The starting design is an 85-residue helical minibinder, modelled against a Rho termination factor N-terminal domain-containing protein from Carnobacteriaceae.

Target sequence: MNTNNSDKQNSHLDLTDPDVKEIFSLYKNHEEVPYISPKRNLKEWLDLVSISSESLVPKRNMMRFKEDILPGHLILLWRIQFGTFTTSSGYPKYFEYDYGINAEQALKEVIEKGYANQLSAMDSLPYLNAAQLKAVLKQFGLKGYSKLNKEGLMELAQAELTEDQISPCFTIRGYKITQAGTEILANYPEVVDRHPKKKY

Starting binder: MTQEEILKVVLTLNDITDAFKKKAEAKGKATDAEIIAYVRKLKSVMKENGADEDKTYVLIENVGDKYESFFEEQGIDLDEYFKNN

Computed backbone of the complex, before any changes:
Amino acid sequence: MNTNNSDKQNSHLDLTDPDVKEIFSLYKNHEEVPYISPKRNLKEWLDLVSISSESLVPKRNMMRFKEDILPGHLILLWRIQFGTFTTSSGYPKYFEYDYGINAEQALKEVIEKGYANQLSAMDSLPYLNAAQLKAVLKQFGLKGYSKLNKEGLMELAQAELTEDQISPCFTIRGYKITQAGTEILANYPEVVDRHPKKKY
Amino acid sequence: MTQEEILKVVLTLNDITDAFKKKAEAKGKATDAEIIAYVRKLKSVMKENGADEDKTYVLIENVGDKYESFFEEQGIDLDEYFKNN
Repeated sequence: MNTNNSDKQNSHLDLTDPDVKEIFSLYKNHEEVPYISPKRNLKEWLDLVSISSESLVPKRNMMRFKEDILPGHLILLWRIQFGTFTTSSGYPKYFEYDYGINAEQALKEVIEKGYANQLSAMDSLPYLNAAQLKAVLKQFGLKGYSKLNKEGLMELAQAELTEDQISPCFTIRGYKITQAGTEILANYPEVVDRHPKKKY
Repeated sequence: MTQEEILKVVLTLNDITDAFKKKAEAKGKATDAEIIAYVRKLKSVMKENGADEDKTYVLIENVGDKYESFFEEQGIDLDEYFKNN
């Protein structure tokens, strides 16, 4: 009934739980069972599905491309392209509810496959505010920065410090799509094209 | 927009939201007029920086996700305010 991916994605679920069994039955004709987070209220969700207030993850979103990725991985890459995620970011709920993936795990997977990279500490300096940048400069005894704006502080750090010096000073890192990631998005444009987008 | 330009906008929207959050929490609850002014300020920043529809959607979604607890506590439906204002 279920694939090995379904078992691995949802190893935290108690397969003897009647609610879990019902969920797996609802997805019996999907190629794999969508990821279901441990925080999810299964009974409440099943009730909402039964009255059509919530939807199942569509079958097409649980069908892997030949690169062994799901449509949700492509949506994640599309978002990374905009530069909005960091190591401290949360993720939209639609990654689980519409795309059936654990976004944090999917991020690790797209990095492993070479579609995205975590940015260096040097390239992550824009995520720091002026006070944080000044603290980095002060730690290494640099002078002449007290009246610099954020851009000047970043330029000074970039000019005077190395990656090895900067890296231990803060933990936040951004992400960047690679050329390979850009190409795989271009190979499957229908995924982003059909993603619901609000208009304001 | 380059990724660097997008990041600058993201951080600006976060600064505006932090200020709005601080003021709302100090009062207990934001008024409808305050929420409308806040949303219009976010729209203005995105428009001034040339955000198209896709980028606007992503930028608003990022704010909503980052500050989800705050908007829930205030009873603010951010999407409805953006749609109507």

Binder helix 3 lies across the target's Trp78, Arg79 and Phe82. Helix 1 reaches target Phe82, Pro126 and Tyr127, while helix 4 meets Lys198 and Tyr200 in the target's tail. All structures and binding effects here are computed, not measured.

## Position 10

What happens to binding when the binder carries glutamine in place of Val10, in helix 1?

Binding probably improves greatly. Valine only grazes target Thr84, whereas the longer, polar glutamine rests against it, plausibly a better match for a hydroxyl-bearing loop residue. Shifts elsewhere may contribute: binder Gln3 moves its hydrogen bond from the backbone of target Tyr175 to that of Gln81. This mutant replaces the starting design as the reference, the best so far, on which later mutants are built.

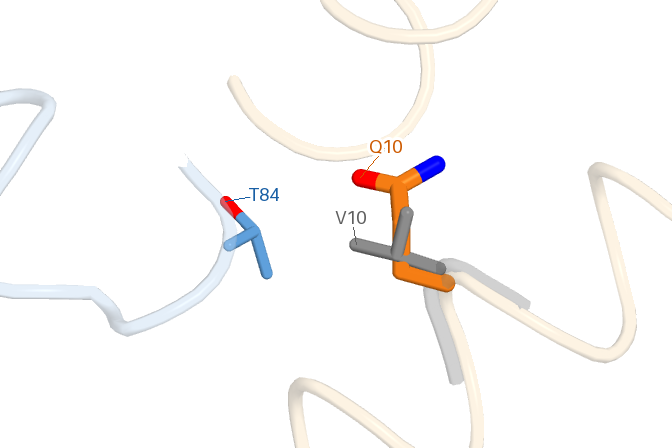
Glutamine (orange) in place of binder Val10 (gray), with target Thr84 (blue). Throughout, dashed lines are the polar contacts of just the one model drawn; the text follows the consensus of the predictions, so the two can differ.

## Position 82

Is there any binding benefit from valine in place of the binder's Phe82, in helix 4?

Neither benefit nor harm is predicted, and the reference stands. Both side chains touch target Tyr200, so that contact seems not to need an aromatic ring.

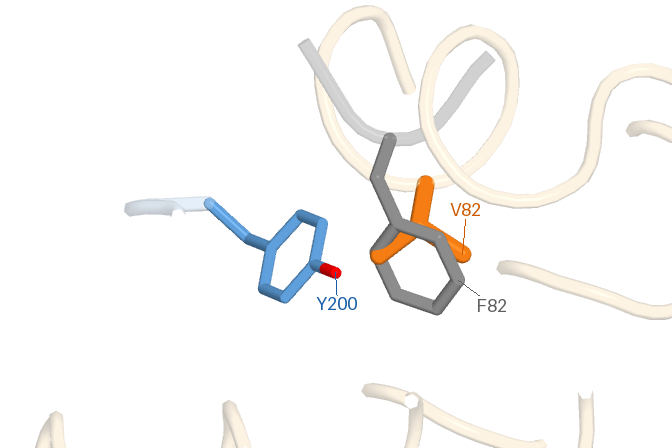
Valine in place of binder Phe82, with target Tyr200.

## Positions 53, 57 and 82

How does a binder rate with aspartate in place of Glu53 and methionine in place of both Tyr57 and Phe82?

The combination is most likely beneficial. In helix 3, Asp53 forms a salt bridge with target Lys199, which glutamate hardly reached. Flexible Met57 keeps tyrosine's contacts with target Trp78, Lys197 and Lys198 but gives up His195 and Tyr200. Met82 stays against target Tyr200. The new charge pair is a plausible cause, but no mutation is tested alone. All three enter the reference.

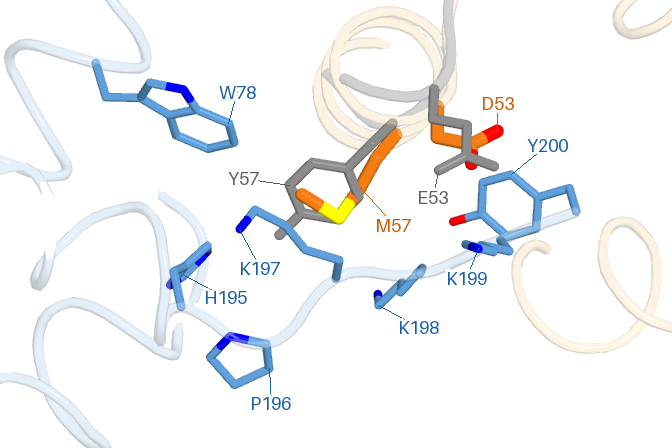
Methionine in place of binder Tyr57 and aspartate in place of Glu53, with target Trp78 and His195 through Tyr200.

## Position 3

Is binding up, down or flat with valine in place of the binder's Gln3, in helix 1?

Flat, by prediction, so glutamine stays. Valine loses the hydrogen bond to the target's Gln81 backbone but leans on target Phe82, perhaps an even trade.

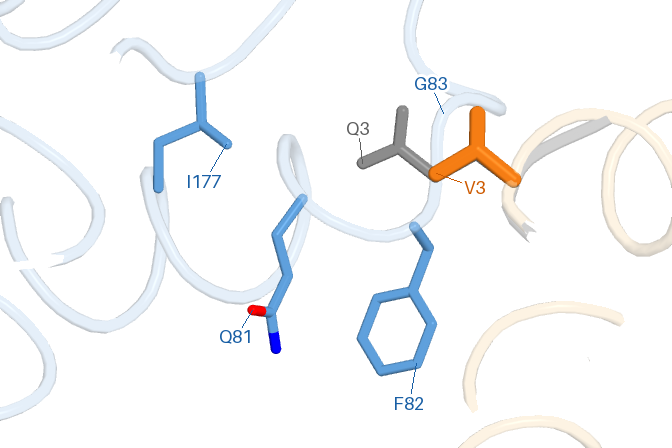
Valine in place of binder Gln3, with target Gln81, Phe82, Gly83 and Ile177.

## Positions 7, 58 and 65

Giving the binder tryptophan in place of Leu7, tyrosine in place of Val58 and threonine in place of Asp65 would impair recognition of the target. True?

True, recognition is predicted to suffer, and none is kept. In helix 1, Trp7 retains target Tyr127 but exchanges Pro126 for Thr84 and Thr86. In helix 3, Tyr58 meets target Trp78, Arg79 and Phe82 just as valine did, while Thr65 adds target Tyr91 and a hydrogen bond to the Ser89 backbone. The larger rings may crowd the interface, though the blame cannot be assigned.

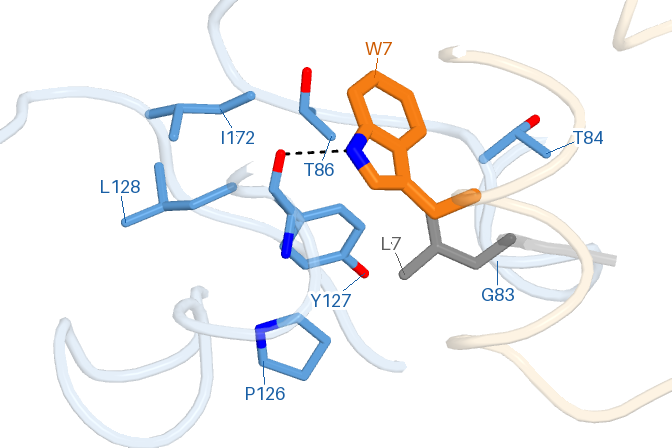
Tryptophan in place of binder Leu7, with target residues including Thr84, Thr86, Pro126 and Tyr127.

## Position 82 again

What happens to binding with leucine in place of the binder's Met82?

It probably stays level, and methionine remains. Leucine also sits against target Tyr200, which appears to accept various hydrophobic partners.

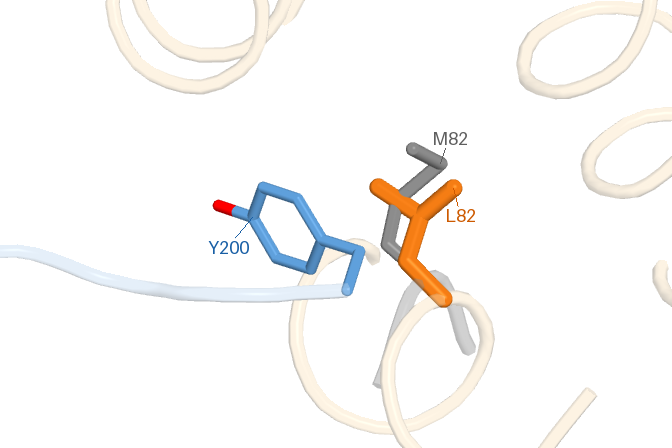
Leucine in place of binder Met82, with target Tyr200.

## Position 55

Does binding gain anything from arginine in place of the binder's Lys55, in helix 3?

No gain or loss is expected, so lysine stays. Both long, positively charged side chains lie against target Phe82, apparently doing the same job.

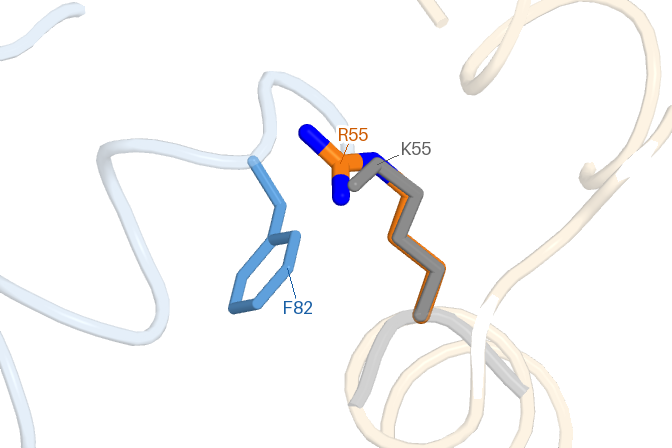
Arginine in place of binder Lys55, with target Phe82.

## Position 65

How would you rate leucine in place of the binder's Asp65?

Beneficial, most likely, and it joins the reference. Aspartate contacts target Gly90 and Pro92, whereas leucine contacts Tyr91 and Pro92. Those rings plausibly prefer a hydrocarbon neighbour to a carboxylate, which is costly to strip of water. Threonine reached Tyr91 too, but its companion mutations obscure its effect.

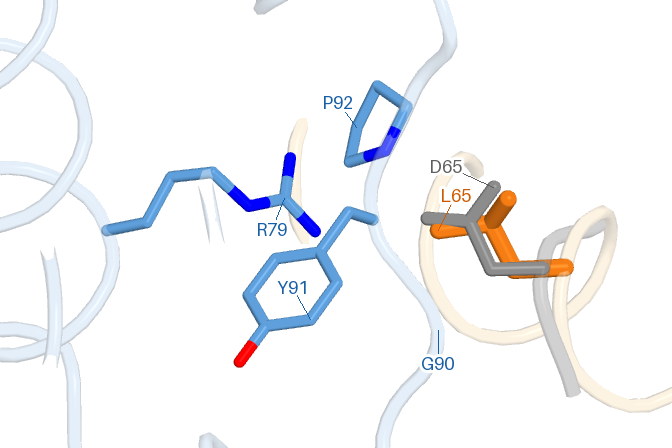
Leucine in place of binder Asp65, with target Arg79, Gly90, Tyr91 and Pro92.

## Positions 46, 55 and 82

Does binding rise, fall or hold when the binder has leucine in place of both Met46 and Met82, and valine in place of Lys55?

Predicted binding holds, and the reference is unchanged. Neither residue at position 46, in helix 2, makes lasting contact with the target. Val55 and Leu82 preserve the existing contacts with target Phe82 and Tyr200, respectively.

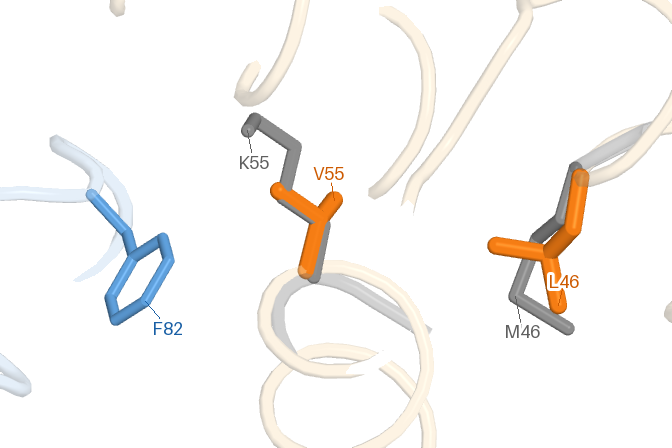
Valine in place of binder Lys55 and leucine in place of Met46, with target Phe82.

## Position 8

Histidine in place of the binder's Lys8, in helix 1, would impair recognition. True?

Not true; modelled recognition stays steady, and lysine is retained. Histidine loses the salt bridge to target Glu151 and finds no stable partner. The bridge may be worth little because water competes for both charges.

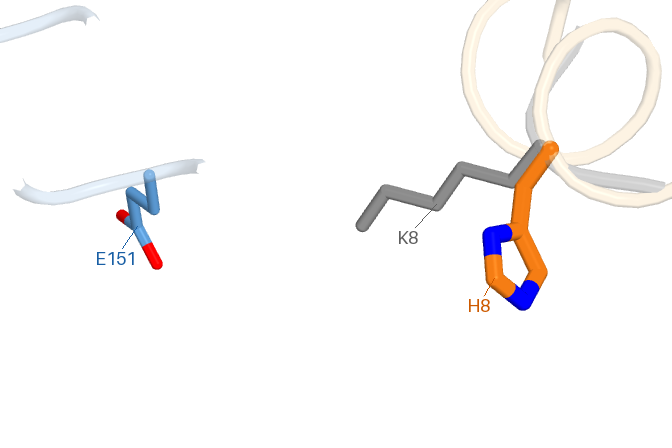
Histidine in place of binder Lys8, with target Glu151.

## Positions 6, 43 and 54

What happens when the binder carries threonine in place of Ile6, tyrosine in place of Lys43 and tryptophan in place of Asp54?

Binding probably stays level, and none is carried forward. In helix 3, Trp54 keeps target Trp78 and spreads onto Val192, His195, Pro196 and Lys197. However, Thr6 loosens helix 1's contact with target Phe82, and Tyr43 loses helix 2's hydrogen bond to the target's Tyr200 backbone. Gains and losses may cancel.

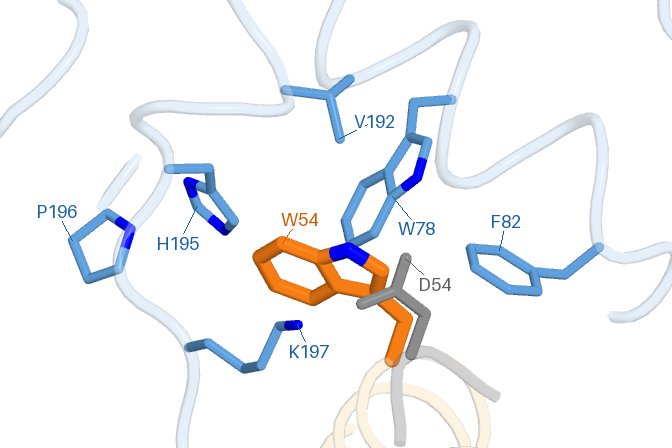
Tryptophan in place of binder Asp54, with target Trp78, Phe82, Val192 and His195 through Lys197.

## Position 61

Is there any benefit from glutamine in place of the binder's Glu61, in helix 3?

None is predicted, nor any harm, so glutamate stays. A salt bridge to target Arg79 and a hydrogen bond to Tyr94 give way to a hydrogen bond to Arg79. The contacts do not explain why this costs so little.

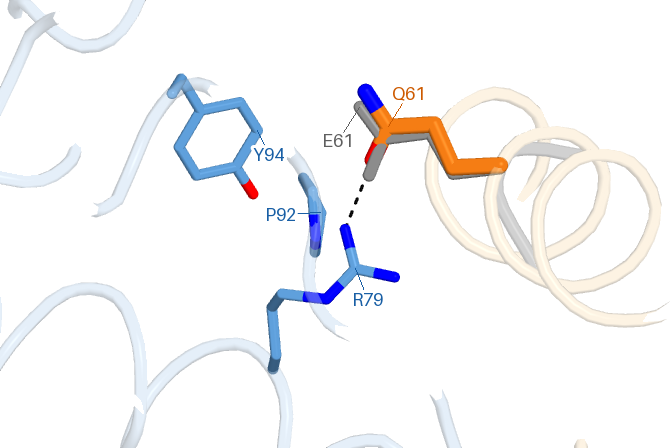
Glutamine in place of binder Glu61, with target Arg79, Pro92 and Tyr94.

## Position 8 again

How does arginine in place of the binder's Lys8 rate?

Neutral, most likely, and it is not adopted. Arginine keeps the charge yet only brushes target Glu151, again suggesting that lysine's salt bridge is dispensable.

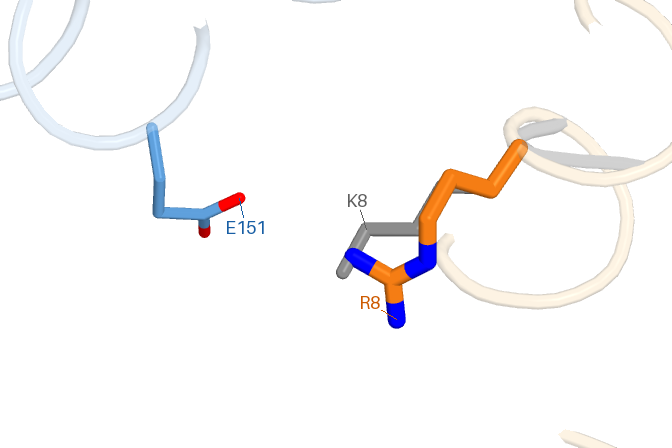
Arginine in place of binder Lys8, with target Glu151.

## Positions 57, 62 and 82

Up, down or flat: how does the binder fare with tyrosine in place of Met57, aspartate in place of Asn62 and leucine in place of Met82?

Computed binding is flat, and the reference stands. Tyr57 adds hydrogen bonds to target His195 and the Pro196 backbone. Asp62, in helix 3, turns a hydrogen bond with target Arg79 into a salt bridge, and Leu82 keeps target Tyr200. The cost of shedding water, or looser packing elsewhere against target Lys199 and Tyr200, may offset these additions.

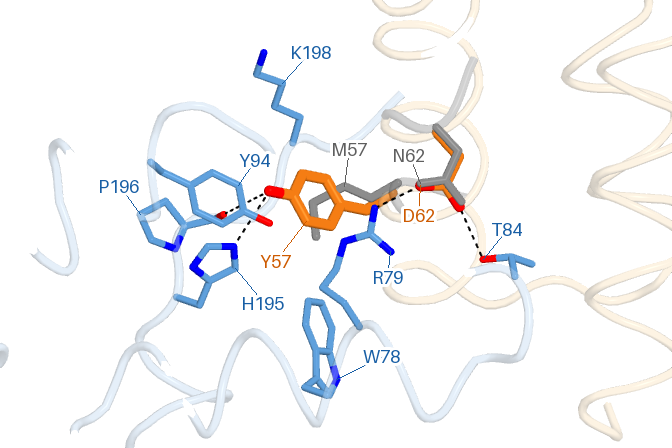
Tyrosine in place of binder Met57 and aspartate in place of Asn62, with target residues including Trp78, Arg79, Thr84, His195 and Pro196.

## Position 3 again

Is it true that alanine in place of the binder's Gln3 would impair recognition?

No; recognition is expected to hold steady, and glutamine remains. Alanine loses the backbone hydrogen bond and scarcely reaches target Gln81, Phe82 and Gly83. Together with the valine mutant, this suggests that the side chain here matters little.

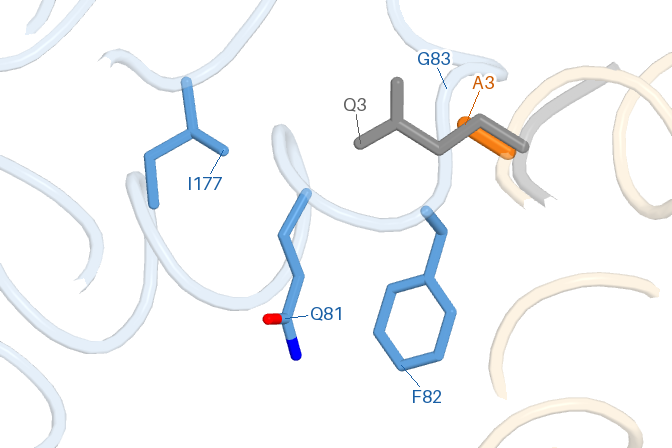
Alanine in place of binder Gln3, with target Gln81, Phe82, Gly83 and Ile177.

## What this target wants

The best design carries Gln10, Asp53, Met57, Leu65 and Met82. It is predicted to bind far better than the starting design, with a confidently modelled interface.

Its sequence: MTQEEILKVQLTLNDITDAFKKKAEAKGKATDAEIIAYVRKLKSVMKENGADDDKTMVLIENVGLKYESFFEEQGIDLDEYMKNN

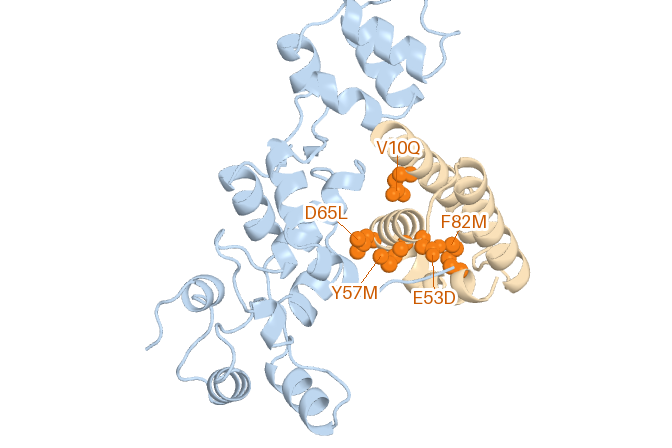
The final complex, with the target pale blue, the binder pale orange and side chains that differ from the start as orange spheres.

The predictions most clearly favor glutamine at binder position 10, against target Thr84, and hydrophobic leucine at 65, against target Tyr91 and Pro92. They also favor acidic Asp53 with Met57 and Met82 as a group, facing the target's lysine-rich tail and Tyr200. Binder Val58 covers target Trp78 and Phe82, while polar residues at binder positions 61 and 62 engage target Arg79.

Binder position 82 accepts several hydrophobic side chains, and positions 3, 8 and 55 tolerate the substitutions tried. The predictions argue against valine at 10, aspartate at 65, and bulky aromatics at 7 and 58 combined with threonine at 65. Extra hydrogen bonds or salt bridges do not reliably improve predicted binding.